# Minibinder variants against a CoA-binding domain-containing protein

The target is a CoA-binding domain-containing protein.

Target sequence: MYGDEATIRRILTELGDTWAVVGLSTNRRRAAYGVAQVLQRFGKRIVPVHPKAETVHGEQGYASLADIPFEVDVVDVFVNSELAGAVADEAVTTGARAVWFQLDVVDEAAYERTRAAGLDMVMDRCPAIEIPLLG

Starting binder sequence: SEAERKARLRELLQEIRDALEEARQTPLSDNARHREIWMRIARLIKEFWEVAAEGGNEGGEPTPLPEQAGALKGEFQEITDRGHEYNVWRAANQ

Here is the predicted structure of the unmutated complex.
Amino acid sequence: MYGDEATIRRILTELGDTWAVVGLSTNRRRAAYGVAQVLQRFGKRIVPVHPKAETVHGEQGYASLADIPFEVDVVDVFVNSELAGAVADEAVTTGARAVWFQLDVVDEAAYERTRAAGLDMVMDRCPAIEIPLLG
Amino acid sequence: SEAERKARLRELLQEIRDALEEARQTPLSDNARHREIWMRIARLIKEFWEVAAEGGNEGGEPTPLPEQAGALKGEFQEITDRGHEYNVWRAANQ
């Protein structure tokens, strides 16, 4: 519904390899920690984004998308649904090609406006689940 | 209560085990069903940590899980590690 197979495949395999992972810290109990590692193993460059700007999985972290000094292809959002829309809006302004809202991150209005801005958009899905399903 | 929290953690562990067994019994070609199962597993794992953390931070000191959750931590890690290994194997065999 919010992640058809063609869009998921395009984001994972066609839109570039630099993924900003918003909500990623050193907290191993959060899904972001493990999913970022899956993305790395799939060949992506992950960029941790969290107010603490911690280094995670050997990658330098940043406090915000705006602080990242290079282009980002995909913005992968783990922050809660109340915060996710603003992150998607920021991804649009930074020139990302896609936004991915993780499991239980749902903001239908943000989904619609992100797509209207011309980005690919997936919501309530997880790369760790979808990568093994690429056929 | 603490007894209720421990019971809920054990239920979550059992639900994860059951979902993993269901995945093993599901034909590898059934992508839609595997997606449903693994989304459920991911949500169960998230709930496990949320329930495990409910009593752990009340003193202002972060980090240690409640004693009941800590006793289940090793079991949780074993189950989730086996789930990860199966998922990697499944990807290689599709």

Nothing here is measured in a lab: every structure and every effect is a computed prediction.

## 1. R35N/N87S

Does binding get worse or better with R35N/N87S? Worse, the prediction says, so the starting design remains the running best.

Arg35, on the binder's second helix, forms salt bridges with target Glu5 and Glu130 and rests against Leu133. Binder Asn87, on the third helix, only grazes target Ala128 and Pro132. The variant cannot be placed reliably, so its contacts are unknown. Losing the positive charge is a plausible cause, but neither mutation is isolated.

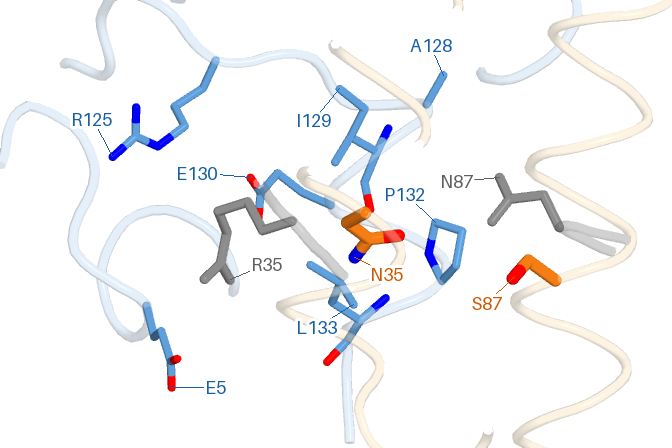
R35N/N87S overlaid on the earlier pose, with old side chains gray, new ones orange, and target residues, including Glu5, Glu130 and Pro132, blue. The close-ups each come from a single predicted structure, whose polar contacts are dashed; the text goes by what most predictions agree on, which may be fewer bonds.

## 2. R35H/A53Q

Does R35H/A53Q gain or lose affinity compared with the running best? It is predicted to lose affinity and is set aside.

Histidine is shorter than arginine and mostly uncharged, so it is probably a poor partner for target Glu5 and Glu130. Binder Ala53, also on the second helix, has no consistent contact to lose. This variant's placement is uncertain too, and either mutation could contribute.

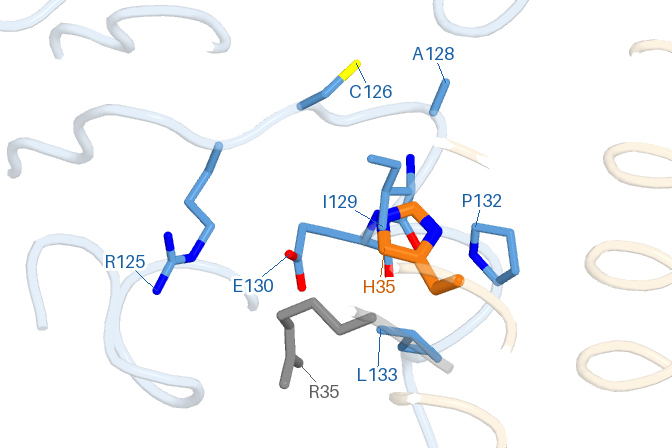
R35H overlaid on the earlier pose, with target Arg125, Glu130 and Leu133.

## 3. M39Y

Is binding lower or higher after M39Y? Much higher, as modelled, and this variant becomes the running best.

Met39, on the binder's second helix, lies against target Leu103 and Ile129. Tyrosine keeps both contacts, adds packing against target Arg125 and Glu130, and hydrogen bonds to Glu130 and the Cys126 backbone. A ring with a polar tip seems well suited to this partly greasy, partly polar site.

The binder also shifts: its Trp38 reaches target Pro132 and Leu133, and its Arg43 reaches target Leu103, while its Ala91 leaves Pro132. The gain may therefore extend beyond the tyrosine itself.

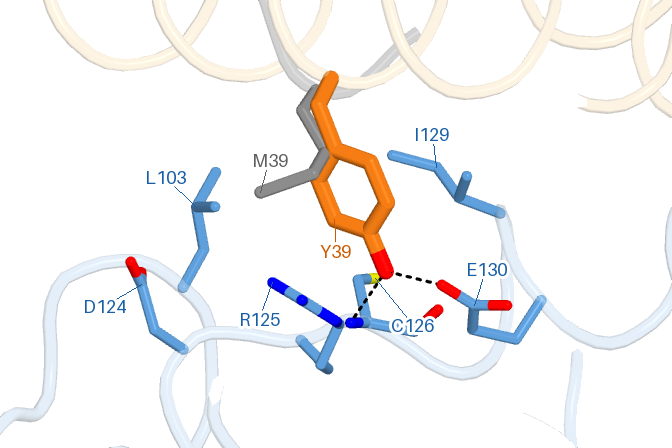
M39Y with target Leu103, Arg125, Cys126, Ile129 and Glu130.

## 4. P66E/T80L

Would P66E/T80L be preferred over the running best? Yes, it is predicted to bind far better, and both mutations are carried forward.

Both sit on the binder's third helix. Pro66 has no lasting contact, whereas Glu66 forms a salt bridge with target Arg29, which also gains a hydrogen bond to the backbone of binder Gly60. Leu80 meets target Pro132 as threonine does, but offers that nonpolar ring a more hydrophobic partner. The credit cannot be divided between the two.

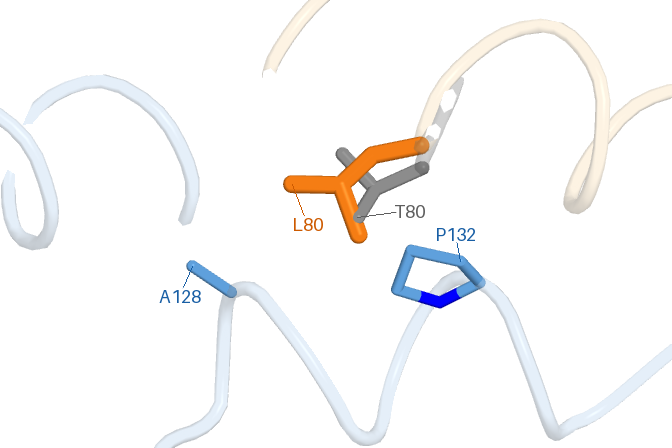
T80L with target Ala128 and Pro132.

## 5. E61D

Is the E61D variant a stronger binder? No, it is expected to bind about as well, and Glu61 stays.

This binder loop residue only brushes target Arg29, whether glutamate or aspartate. Shortening it preserves the charge and disturbs little.

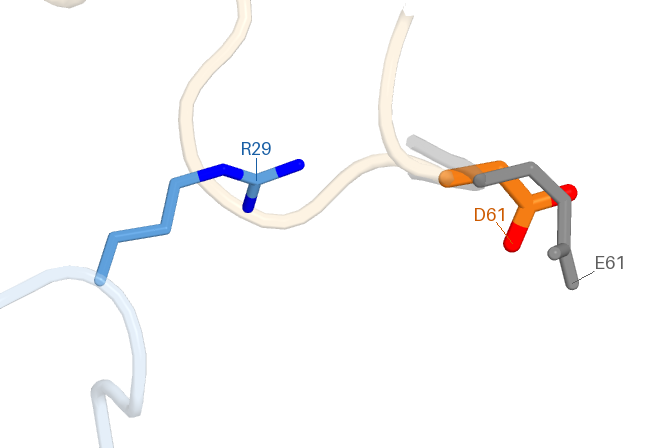
E61D with target Arg29.

## 6. K46R/W49Y

Is K46R/W49Y a help, a hindrance, or neither? Neither, by prediction, so the running best stands.

Both changes on the binder's second helix conserve their chemistry. Arg46 keeps lysine's salt bridge to target Asp104 and adds some packing there, while Tyr49 replaces tryptophan as an aromatic surface against target Arg29.

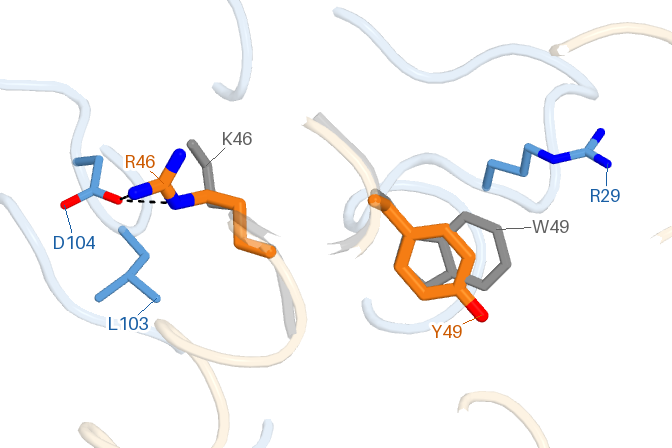
K46R/W49Y with target Arg29, Leu103 and Asp104.

## 7. E58W

Does binding get worse or better with E58W? Most likely neither, according to the prediction, and Glu58 is retained.

In the binder's loop, Glu58 forms a salt bridge with target Arg30. Tryptophan instead leans on target Asn27 and Arg30, with a backbone hydrogen bond to Arg29. The new contacts may roughly repay the lost charge pair.

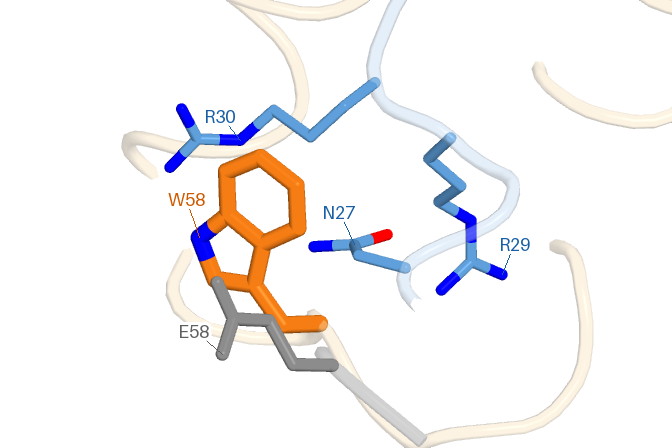
E58W with target Asn27, Arg29 and Arg30.

## 8. R43M

Does R43M gain or lose affinity? Neither; computed affinity is conserved, and the mutation is not kept.

Arg43, on the binder's second helix, pairs with target Asp104 and Asp124 and touches Leu103. Methionine gives up both salt bridges but lies against Leu103 and Asp104. The charge appears dispensable when a sizeable side chain still fills the space.

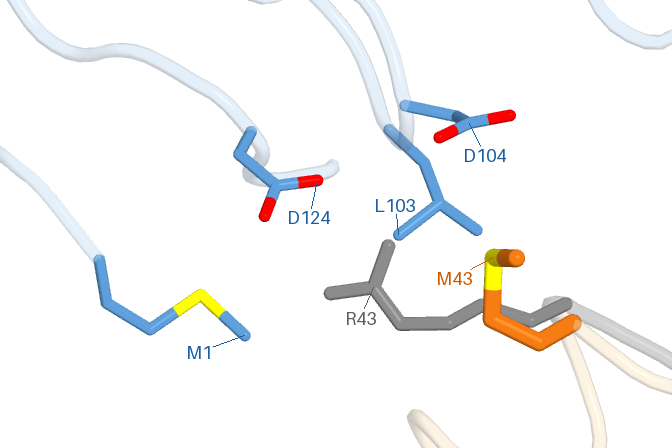
R43M with target Leu103, Asp104 and Asp124.

## 9. R35I

Is binding lower or higher after R35I? Predicted binding is much lower, so Arg35 stays.

Isoleucine keeps the contact with target Leu133 but cannot form salt bridges with Glu5 and Glu130. Binder Asn31 also loses its contact with Leu133, and binder Tyr39 its packing against Glu130. This single mutation suggests that hydrophobic contact cannot replace arginine's reach and charge here.

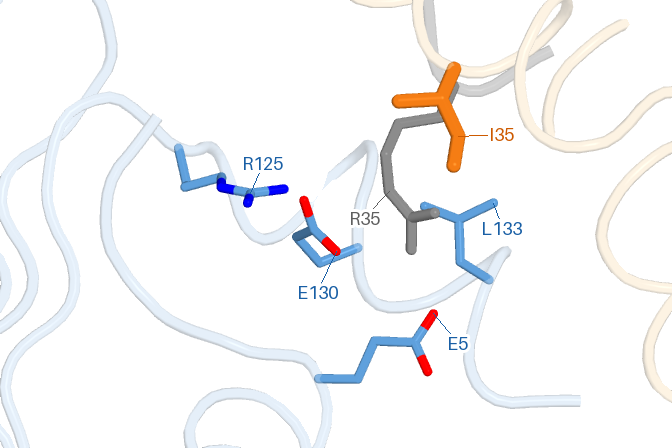
R35I with target Glu5, Arg125, Glu130 and Leu133.

## 10. Y39I/K46L

Would Y39I/K46L be preferred over the running best? No; neither is predicted to bind better, and the running best is unchanged.

Binder Ile39 still meets target Arg125 and Ile129 but loses tyrosine's other contacts, including both hydrogen bonds. Binder Leu46 gives up the salt bridge to target Asp104 and only skims the surface. The contacts do not explain why so much loss costs so little, but the result cautions against crediting tyrosine's earlier gain to hydrogen bonds alone.

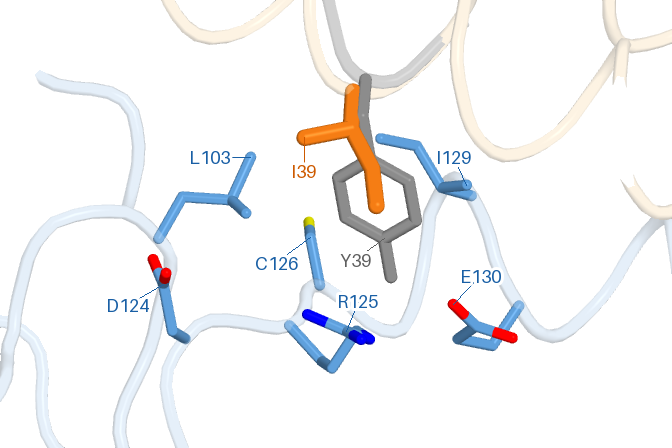
Y39I with target Leu103, Arg125, Ile129 and Glu130.

## 11. R43L/N57D

Is R43L/N57D a stronger binder? No, its modelled binding is about equal, and neither mutation is kept.

Binder Leu43 stays against target Leu103 without the salt bridges to Asp104 and Asp124, echoing methionine. In the binder's loop, Asn57 has only a glancing contact with target Arg29, and aspartate makes no stable one despite its complementary charge.

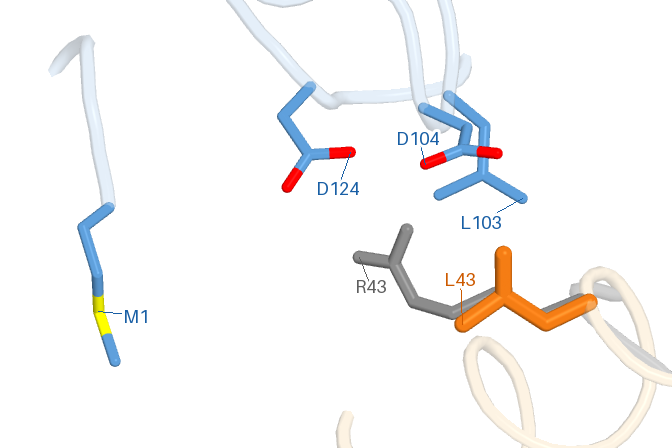
R43L with target Leu103, Asp104 and Asp124.

## 12. R35Q/H84V

Is R35Q/H84V a help, a hindrance, or neither? A predicted hindrance, so it is set aside.

Binder Gln35 hydrogen bonds to target Glu130 and touches Leu133, but both salt bridges are gone. On the binder's third helix, Val84 meets target Pro132 as histidine does, and binder Phe76 gains contact with target Ile129. The lost charge is the likelier cause, given R35I, though H84V is not tested alone.

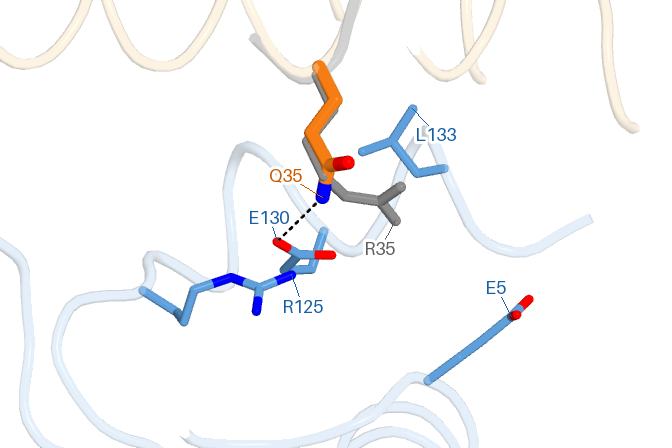
R35Q with target Glu5, Glu130 and Leu133.

## 13. N57E

Does binding get worse or better with N57E? Neither is expected, and Asn57 stays.

Glutamate loses this binder loop position's faint contact with target Arg29 and finds no regular partner. As with aspartate, an acid near an arginine does not guarantee a salt bridge.

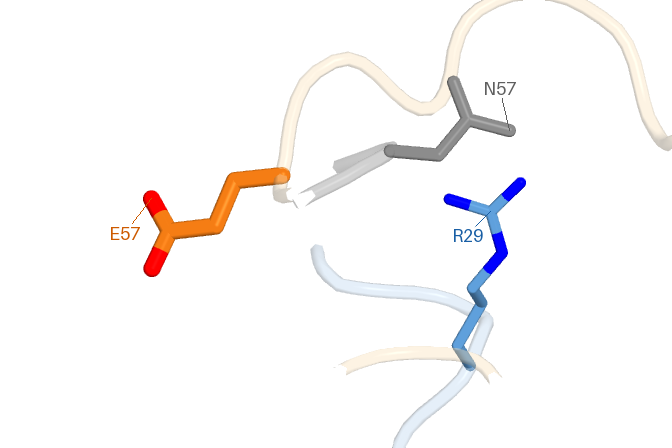
N57E with target Arg29.

## 14. L80I

Does L80I gain or lose affinity? Neither; predicted affinity holds, and Leu80 remains.

Both isomers give target Pro132 a hydrophobic partner of the same size. Elsewhere, binder Tyr39 picks up target Met1 and binder Gly60 loses its backbone hydrogen bond to target Arg29, with no evident net effect.

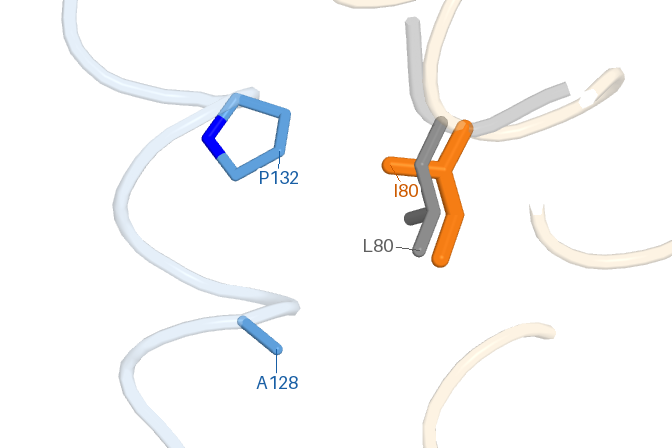
L80I with target Ala128 and Pro132.

## 15. R35V

Is binding lower or higher after R35V? Lower, as computed, and the mutation is dropped.

Like isoleucine, valine touches target Leu133 but forfeits the salt bridges to Glu5 and Glu130, and binder Asn31 again leaves Leu133. A new hydrogen bond from binder His84 to the backbone of target Pro132 apparently does not compensate.

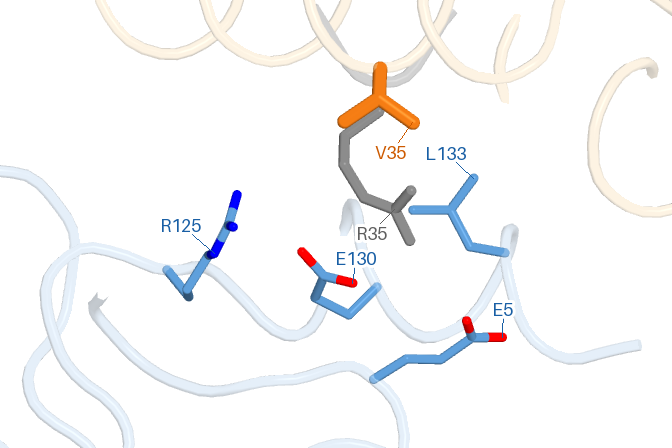
R35V with target Glu5, Glu130 and Leu133.

## 16. H84R

Would H84R be preferred over the running best? No; the two are predicted to bind alike, so His84 stays.

Arginine rests against target Pro132 just as histidine does. Its charge finds no salt bridge, which may be why it adds nothing.

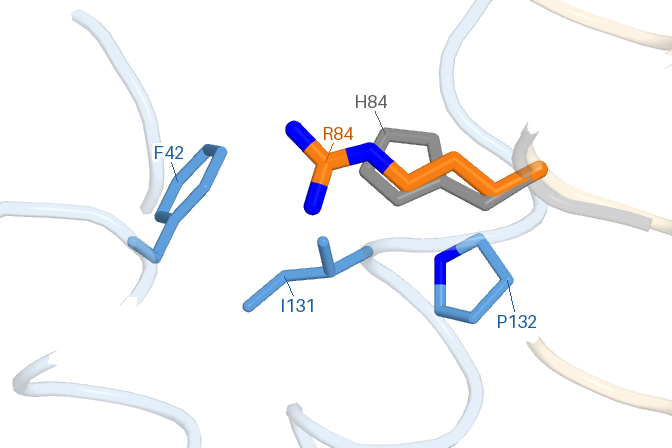
H84R with target Phe42, Ile131 and Pro132.

## 17. Y39F/R43A

Is Y39F/R43A a stronger binder? No, it is predicted to be far weaker and is set aside.

Without the hydroxyl, binder Phe39 loses both hydrogen bonds and keeps contact only with target Ile129. Binder Ala43 loses both salt bridges and hardly reaches target Leu103. Other variants tolerate losing either set of polar contacts, so the cause may be losing both together, or the thinner packing at these adjacent helical turns. Neither mutation can be blamed alone.

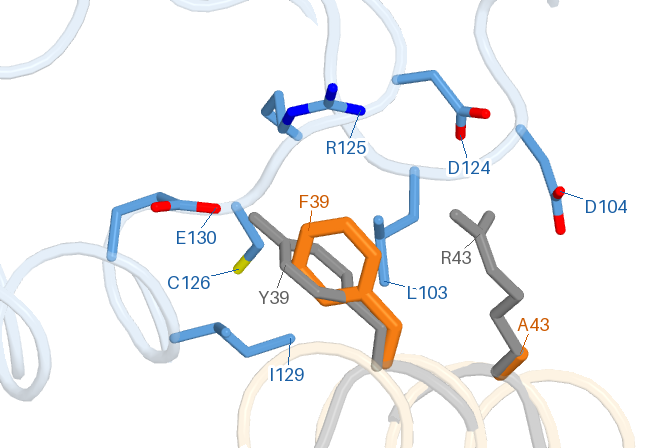
Y39F/R43A with target Leu103, Asp104, Asp124, Cys126, Ile129 and Glu130.

## 18. G70F

Is G70F a help, a hindrance, or neither? A help, by prediction, and this variant becomes the running best.

Gly70, on the binder's third helix, has no side chain and no persistent target contact. Phenylalanine reaches target Arg28, whose long chain and flat charged group suit an aromatic ring. That contact probably contributes, and replacing glycine may also steady the helix.

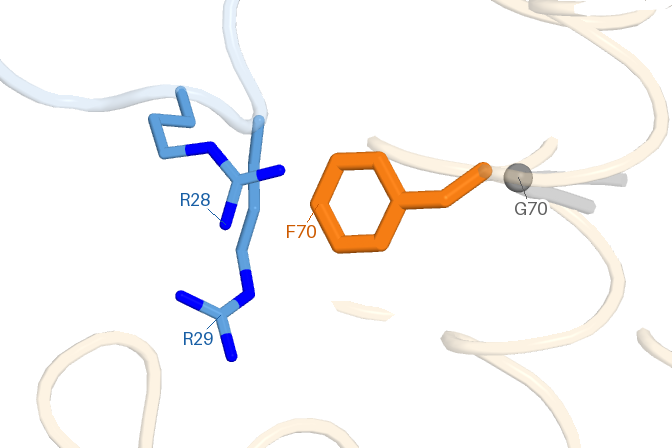
G70F with target Arg28 and Arg29.

## 19. L80I

With Phe70 in the binder, does binding get worse or better with L80I? Most likely neither, as modelled, so Leu80 stays.

Leucine now touches target Ile129 and Pro132, and isoleucine keeps only Pro132. Binder His84 gains contact with target Phe42, while binder Arg35 loses its salt bridge to target Glu5, hinting that this bridge can be spared while the one to Glu130 remains.

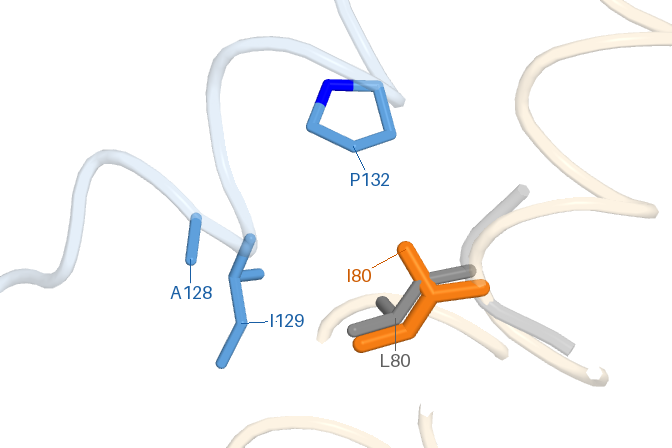
L80I with target Ala128, Ile129 and Pro132.

## What the target wants

The best design overall carries M39Y/P66E/G70F/T80L and is predicted to bind far better than the start, with a confidently modelled interface.

Final binder sequence: SEAERKARLRELLQEIRDALEEARQTPLSDNARHREIWYRIARLIKEFWEVAAEGGNEGGEPTPLEEQAFALKGEFQEILDRGHEYNVWRAANQ

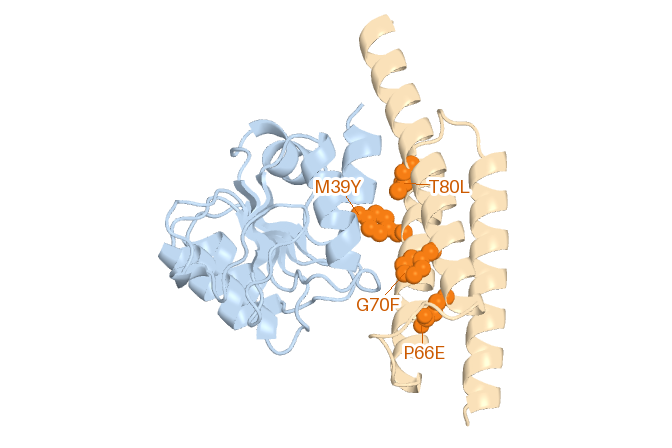
The final complex, with the target pale blue, the binder pale orange and the M39Y/P66E/G70F/T80L side chains as orange spheres.

On the binder's second helix, the predictions favor arginine at 35, facing target Glu5 and Glu130, and tyrosine at 39, among target Leu103, Arg125, Ile129 and Glu130. Isoleucine at 39 is tolerated alongside K46L. Binder Trp38, never varied, covers target Ile129, Pro132 and Leu133. Binder position 43 seems to need enough bulk to reach target Leu103 more than it needs charge.

On the third helix, they favor phenylalanine at 70 against target Arg28 and, tested as a pair, glutamate at 66 for target Arg29 with leucine at 80 for target Pro132. Isoleucine serves equally at 80. The changes tried at binder positions 46, 49, 57, 58, 61 and 84 bring no predicted gain.

Above all, the predictions argue against replacing binder Arg35 with a shorter, uncharged residue, and against removing the binder's Tyr39 hydroxyl while cutting its Arg43 down to alanine.